The target was a DUF2249 domain-containing protein from Devosia.

Target sequence: MCSHCDRSDVVIDVPAIIPRMRHATIFTAFKALPEGEAFVIVNDHDPMPLWHLFNFRYSGEFEWNYELRGPLSWRVRVRRLSPPAVDGAKPDA

Starting nanobody, numbered sequentially along the chain: EVQLVESGGGVVQPGGSLRLSCVASRITSSLGFMAWYRQTPGNQRDWLATIILGVVPQYADSVKGRFTVSRDNAKNTVYLQMNSLRPEDTALYYCRDFERNYWGQGTLVTVSS

All structures and changes in binding described here were predicted by computation, and none was confirmed by measurement.

Round 1 made two mutations in the nanobody's CDR2, Thr50→Pro + Gly54→Ser. Thr50 had only grazed the target's Val10, and Gly54 its Met21. The pair ranked far worse than the starting design, which remained the current lead. The variant could not be placed reliably on the target. Proline restricts the backbone and replacing glycine removes flexibility, so either mutation may have distorted CDR2.

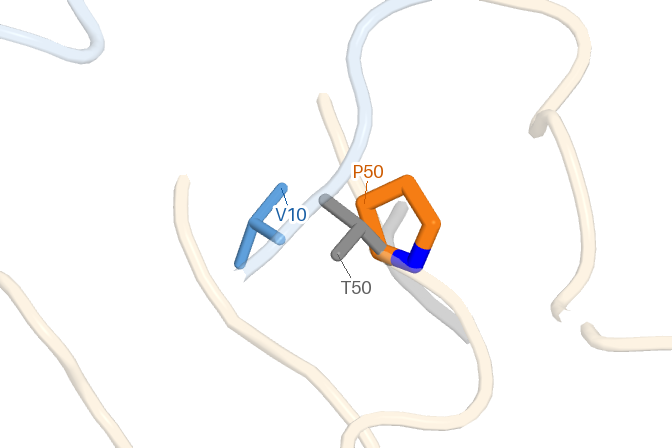
Thr50→Pro is laid onto the earlier design's pose near target Val10, with the old side chain in gray, the new one in orange and the target in blue. Here and below, any dashes link polar atoms that lie close in one sampled model; some don't hold up in repeat predictions, and the text doesn't count them.

Round 2 tried Arg96→Asn in CDR3, where the arginine had formed a salt bridge with target Glu37. The mutation was predicted to weaken binding greatly. No trustworthy pose emerged, but the shorter, neutral asparagine could not have kept the salt bridge, which suggested that this charge pair mattered.

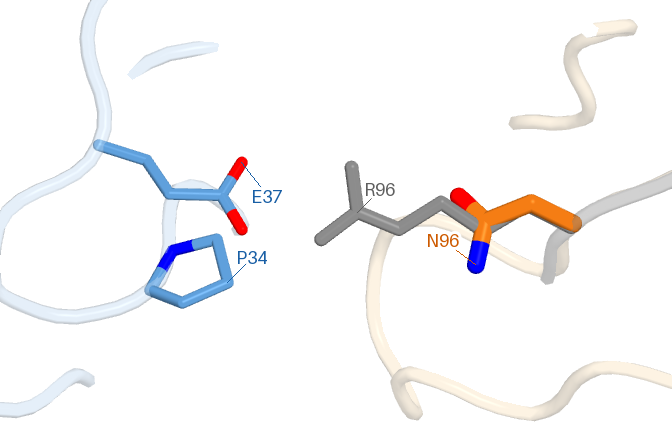
Arg96→Asn is overlaid on the earlier pose beside target Pro34 and Glu37.

Round 3 combined Arg96→Lys + Phe98→Val, changing both the partner of target Glu37 and a CDR3 ring that had rested on target Val10. The calculation strongly disfavored the pair and left its binding geometry uncertain. Keeping a positive charge was therefore not enough here, although the effect of lysine's shorter reach could not be separated from the loss of the ring.

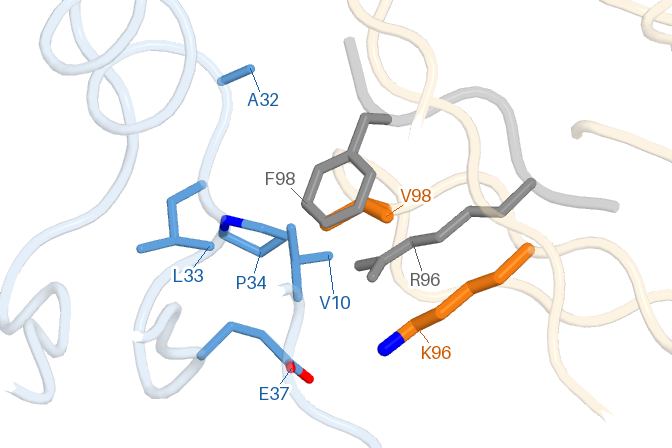
Arg96→Lys + Phe98→Val appear with target Val10, Ala32, Leu33, Pro34 and Glu37.

In round 4, Asn101→Trp replaced a CDR3 residue that had lain against target Pro34. The result was a much poorer predicted binder. There was no dependable model of its contacts, but the large indole may not have fitted where a small amide had.

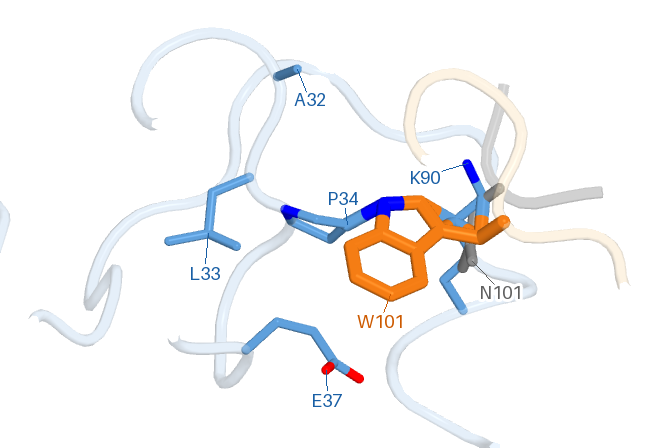
Asn101→Trp is shown with target Ala32, Leu33, Pro34, Glu37 and Lys90.

Round 5 introduced Leu53→Gly at a CDR2 position that had made no consistent contact with the target. This mutation was predicted to strengthen binding, and the variant became the current lead. Gly53 itself only brushed target Thr28, but its neighbors gained contacts: Ile52 with the target's Ile12 and Thr28, and Val56 with its Ile17. The likely reason was indirect, with a small, flexible residue letting the loop settle its hydrophobic side chains onto the target.

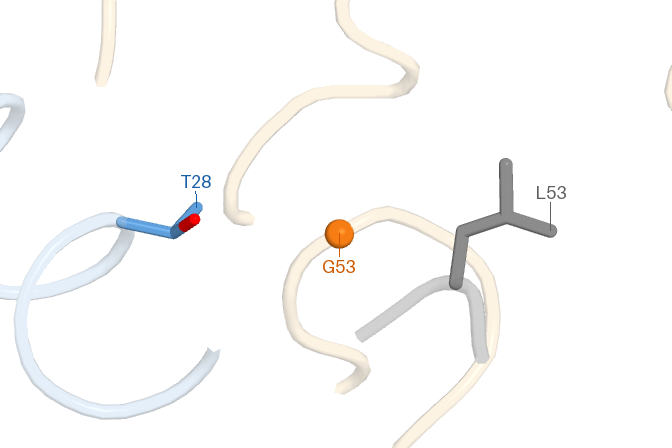
Leu53→Gly is drawn beside target Thr28.

Round 6 added Ser30→Asn + Phe33→Trp, both in CDR1, to the Gly53 design. Ser30 had lacked any lasting contact, whereas Phe33 had sat against the target's Val10, Ala29 and Ala32. The pair ranked better, and both mutations were carried forward in the current lead. Trp33 kept the old contacts and also reached target Leu33, while binder Ile52 shifted from target Thr28 to Ala29. Asn30 still had no steady partner. Fuller coverage of a nonpolar patch by the larger ring was a plausible explanation, though neither mutation was tested alone.

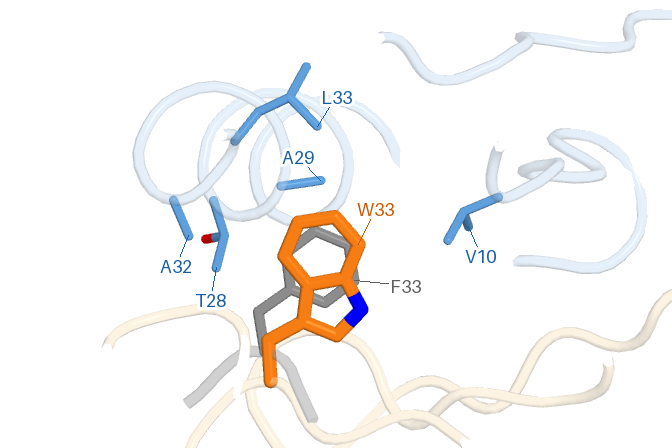
Phe33→Trp is shown among target Val10, Thr28, Ala29, Ala32 and Leu33.

Round 7 tested Val56→Leu in CDR2, where valine had packed against target Ile17 and Thr25. The mutation was predicted to destabilize the complex severely and was dropped. Leucine made only glancing contact with target Ala16. In addition, binder Ile52 lost its packing with target Ile12 and Ala29, and binder Gln58 its packing with Ile12. The longer, differently branched side chain seemed to have unseated the surrounding loop despite being similarly hydrophobic.

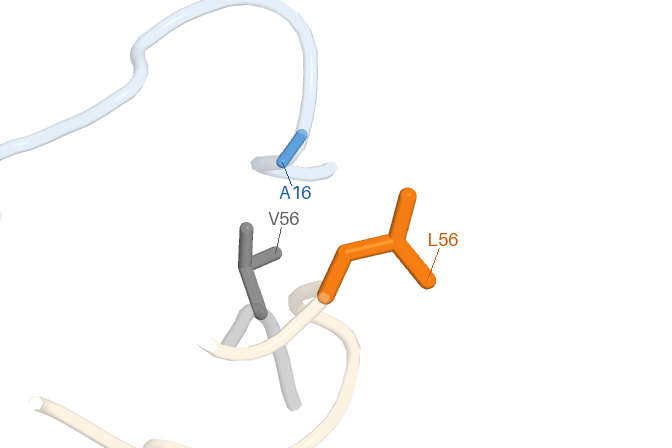
Val56→Leu appears near target Ala16, with the old binder laid onto the new pose.

In round 8, Ile52→Asn changed the CDR2 residue that had nestled against target Ile12, Thr25 and Ala29. The variant ranked far worse than the current lead and gave no reliable pose. Asparagine is not much smaller than isoleucine, so the probable cost was putting a polar amide against a largely nonpolar surface.

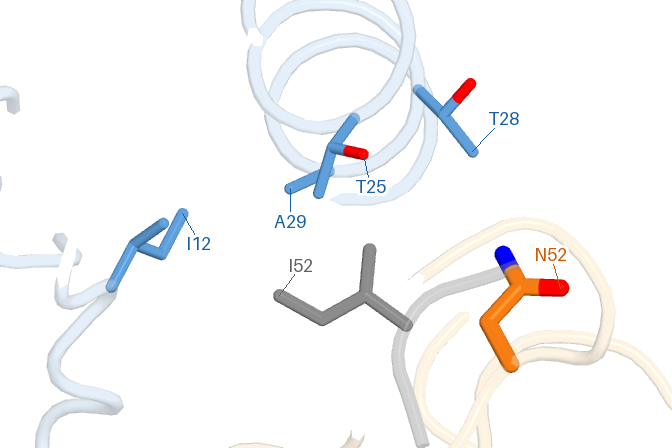
Ile52→Asn is superimposed on the earlier pose with target Ile12, Thr25, Thr28 and Ala29.

Round 9 made Glu99→Met in CDR3, at a residue that had only skimmed target Ala32. It was heavily disfavored by the calculation. Methionine touched Ala32 just as lightly, so the contacts did not explain the result.

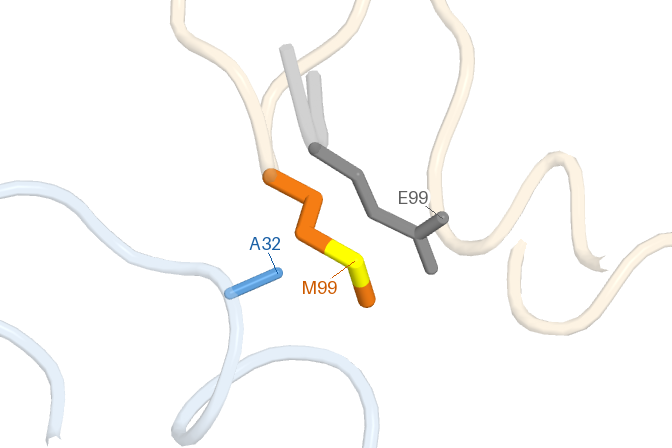
Glu99→Met is drawn next to target Ala32.

Round 10 paired Ile52→Lys + Arg96→Asn. The isoleucine had contacted target Ile12, Thr25 and Ala29, and the arginine had bridged to Glu37. Predicted binding was much weaker, and the variant's position on the target was unresolved. Arg96→Asn had already been costly alone in the starting design, so any further penalty from a charge at position 52 could not be judged.

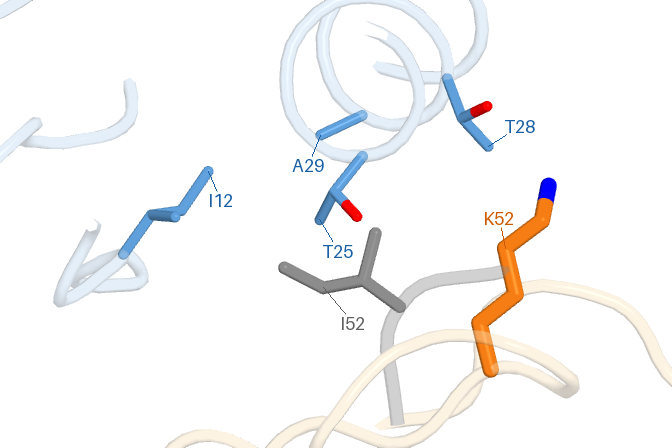
Ile52→Lys is laid onto the earlier pose near target Ile12, Thr25, Thr28 and Ala29.

Round 11 changed only the binder's salt-bridge partner for target Glu37, with Arg96→Val. This made a far poorer predicted binder, for which no convincing complex was found. A polar and a nonpolar neutral replacement had now fared alike, pointing to arginine's charge and length as the useful features.

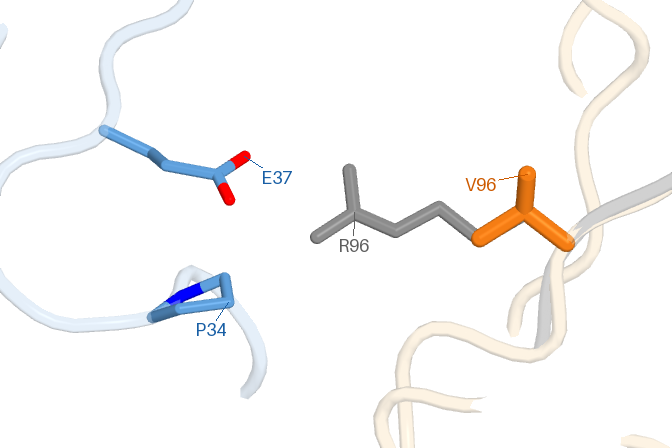
Arg96→Val is overlaid on the earlier pose with target Pro34 and Glu37.

Round 12 tried Phe98→Tyr in CDR3, where the ring lay against target Val10 and Pro34 in the current lead. The variant ranked about the same, and Phe98 was retained. Tyrosine kept both contacts, and a backbone hydrogen bond appeared between binder Arg45 and target Ser8. The shared aromatic ring presumably did the packing, with the added hydroxyl simply tolerated.

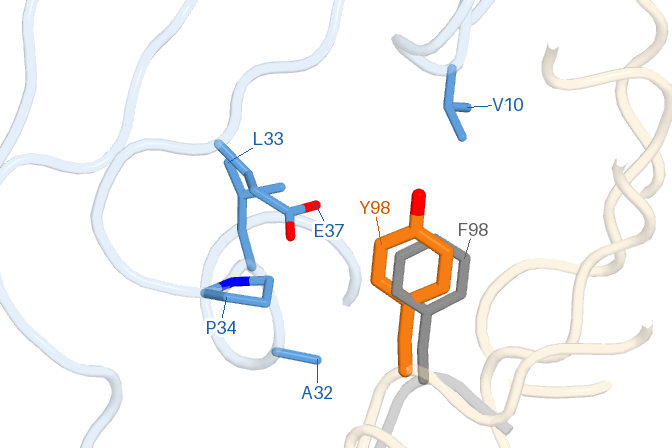
Phe98→Tyr is shown with target Val10, Ala32, Leu33, Pro34 and Glu37.

In round 13, Trp33→Gln replaced the CDR1 indole that had covered target Val10, Ala29, Ala32 and Leu33. The mutation was predicted to weaken binding, so tryptophan stayed. Glutamine kept only the Ala32 contact, and new packing of binder Ile52 on target Thr28 and binder Phe98 on Ala32 did not make up the difference. This single change supported the idea that the patch suited a broad nonpolar side chain.

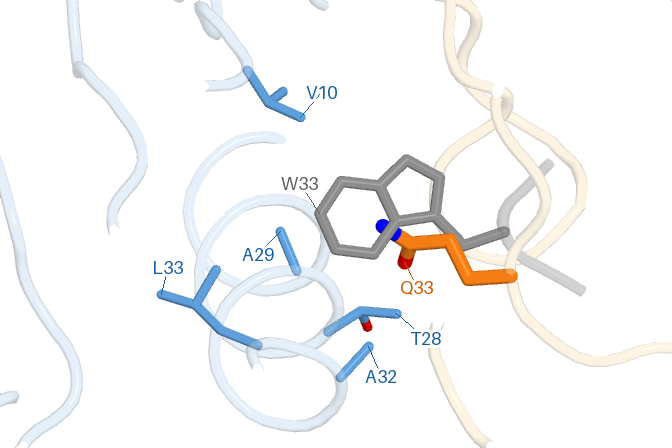
Trp33→Gln appears among target Val10, Thr28, Ala29, Ala32 and Leu33.

Round 14 introduced Phe98→Leu, exchanging the CDR3 ring that had touched target Val10 and Pro34 for an aliphatic group. The variant ranked worse and was set aside. Leucine lost Val10 and only grazed target Ala32 and Pro34, although binder Glu99 now packed against Ala32. Taken with the tyrosine result, this suggested that position 98 needed the size and flat shape of a ring as well as hydrophobicity.

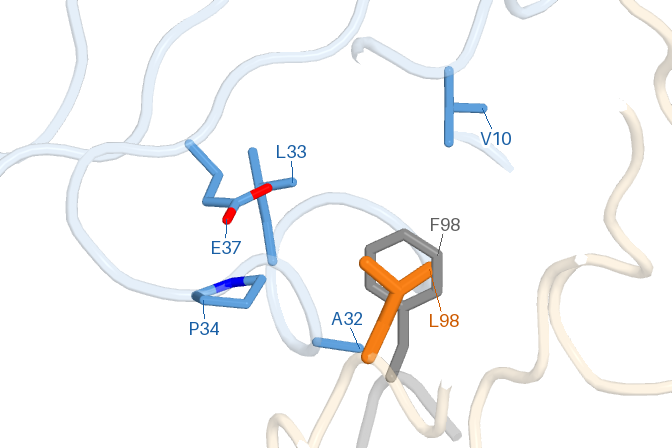
Phe98→Leu is drawn with target Val10, Ala32, Leu33, Pro34 and Glu37.

Round 15 combined Arg96→Ala + Phe98→Ile, at the CDR3 residues that had paired with target Glu37 and leaned on Val10 and Pro34, respectively. Together they were predicted to destabilize the complex greatly. The new contacts could not be modelled with confidence, but the outcome agreed with the earlier costs of removing either the arginine or the ring.

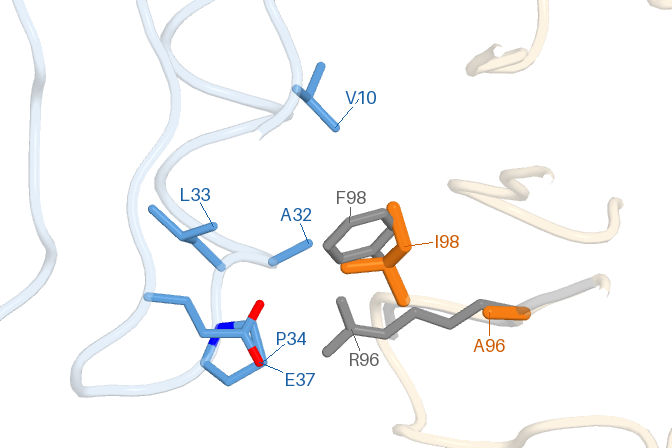
Arg96→Ala + Phe98→Ile are superimposed on the earlier pose with target Val10, Ala32, Leu33, Pro34 and Glu37.

Round 16 made Gly53→Asp + Phe98→Ile. The CDR2 glycine had lightly touched target Thr28, and the CDR3 phenylalanine had rested on Val10 and Pro34. The calculation strongly disfavored this variant and settled on no clear pose. Aspartate may have taken away the loop's flexibility, and isoleucine lacked the ring, but their contributions could not be told apart.

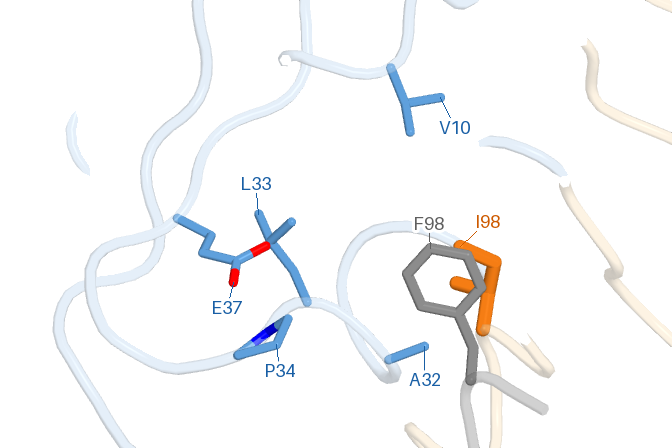
Phe98→Ile is shown beside target Val10, Ala32, Leu33, Pro34 and Glu37.

The best design overall was the one from round 6, carrying Ser30→Asn + Phe33→Trp + Leu53→Gly. It ranked far better than the starting nanobody, and its interface was predicted with moderate confidence.

Final sequence: EVQLVESGGGVVQPGGSLRLSCVASRITSNLGWMAWYRQTPGNQRDWLATIIGGVVPQYADSVKGRFTVSRDNAKNTVYLQMNSLRPEDTALYYCRDFERNYWGQGTLVTVSS

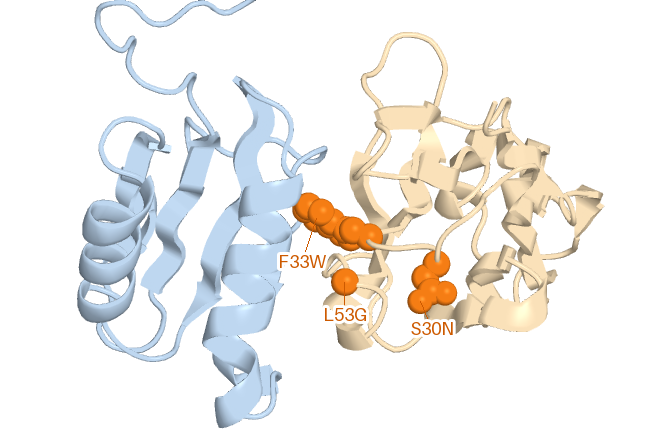
The whole final complex is shown with the target in pale blue, the binder in pale orange and the side chains that differ from the start as orange spheres.

For this target, the predictions favored a binder that combined closely fitted nonpolar packing with a salt bridge from binder Arg96 to target Glu37. They preferred a large aromatic side chain at binder position 33, where tryptophan covered target Val10, Ala29, Ala32 and Leu33, and phenylalanine or tyrosine at 98, against Val10 and Pro34. In CDR2 they favored the β-branched Ile52 and Val56 on the target surface formed by Ile12, Ile17, Thr25 and Ala29, apparently helped by glycine at 53.

Other binder residues also carried the modelled interface but were never mutated. Gln58 packed against target Ile12 and Asp13 and hydrogen-bonded to the Asp13 backbone. In the framework, Asp46 formed a salt bridge with target Arg7, while Trp47 made a backbone hydrogen bond to Arg7 and lay along Ser8 to Val11.

The predictions argued against a neutral residue at binder position 96, a nonaromatic one at 98, and polar replacements at 33 or 52. They also disfavored leucine at 56, methionine at 99, tryptophan at 101, and proline at 50 together with serine at 54.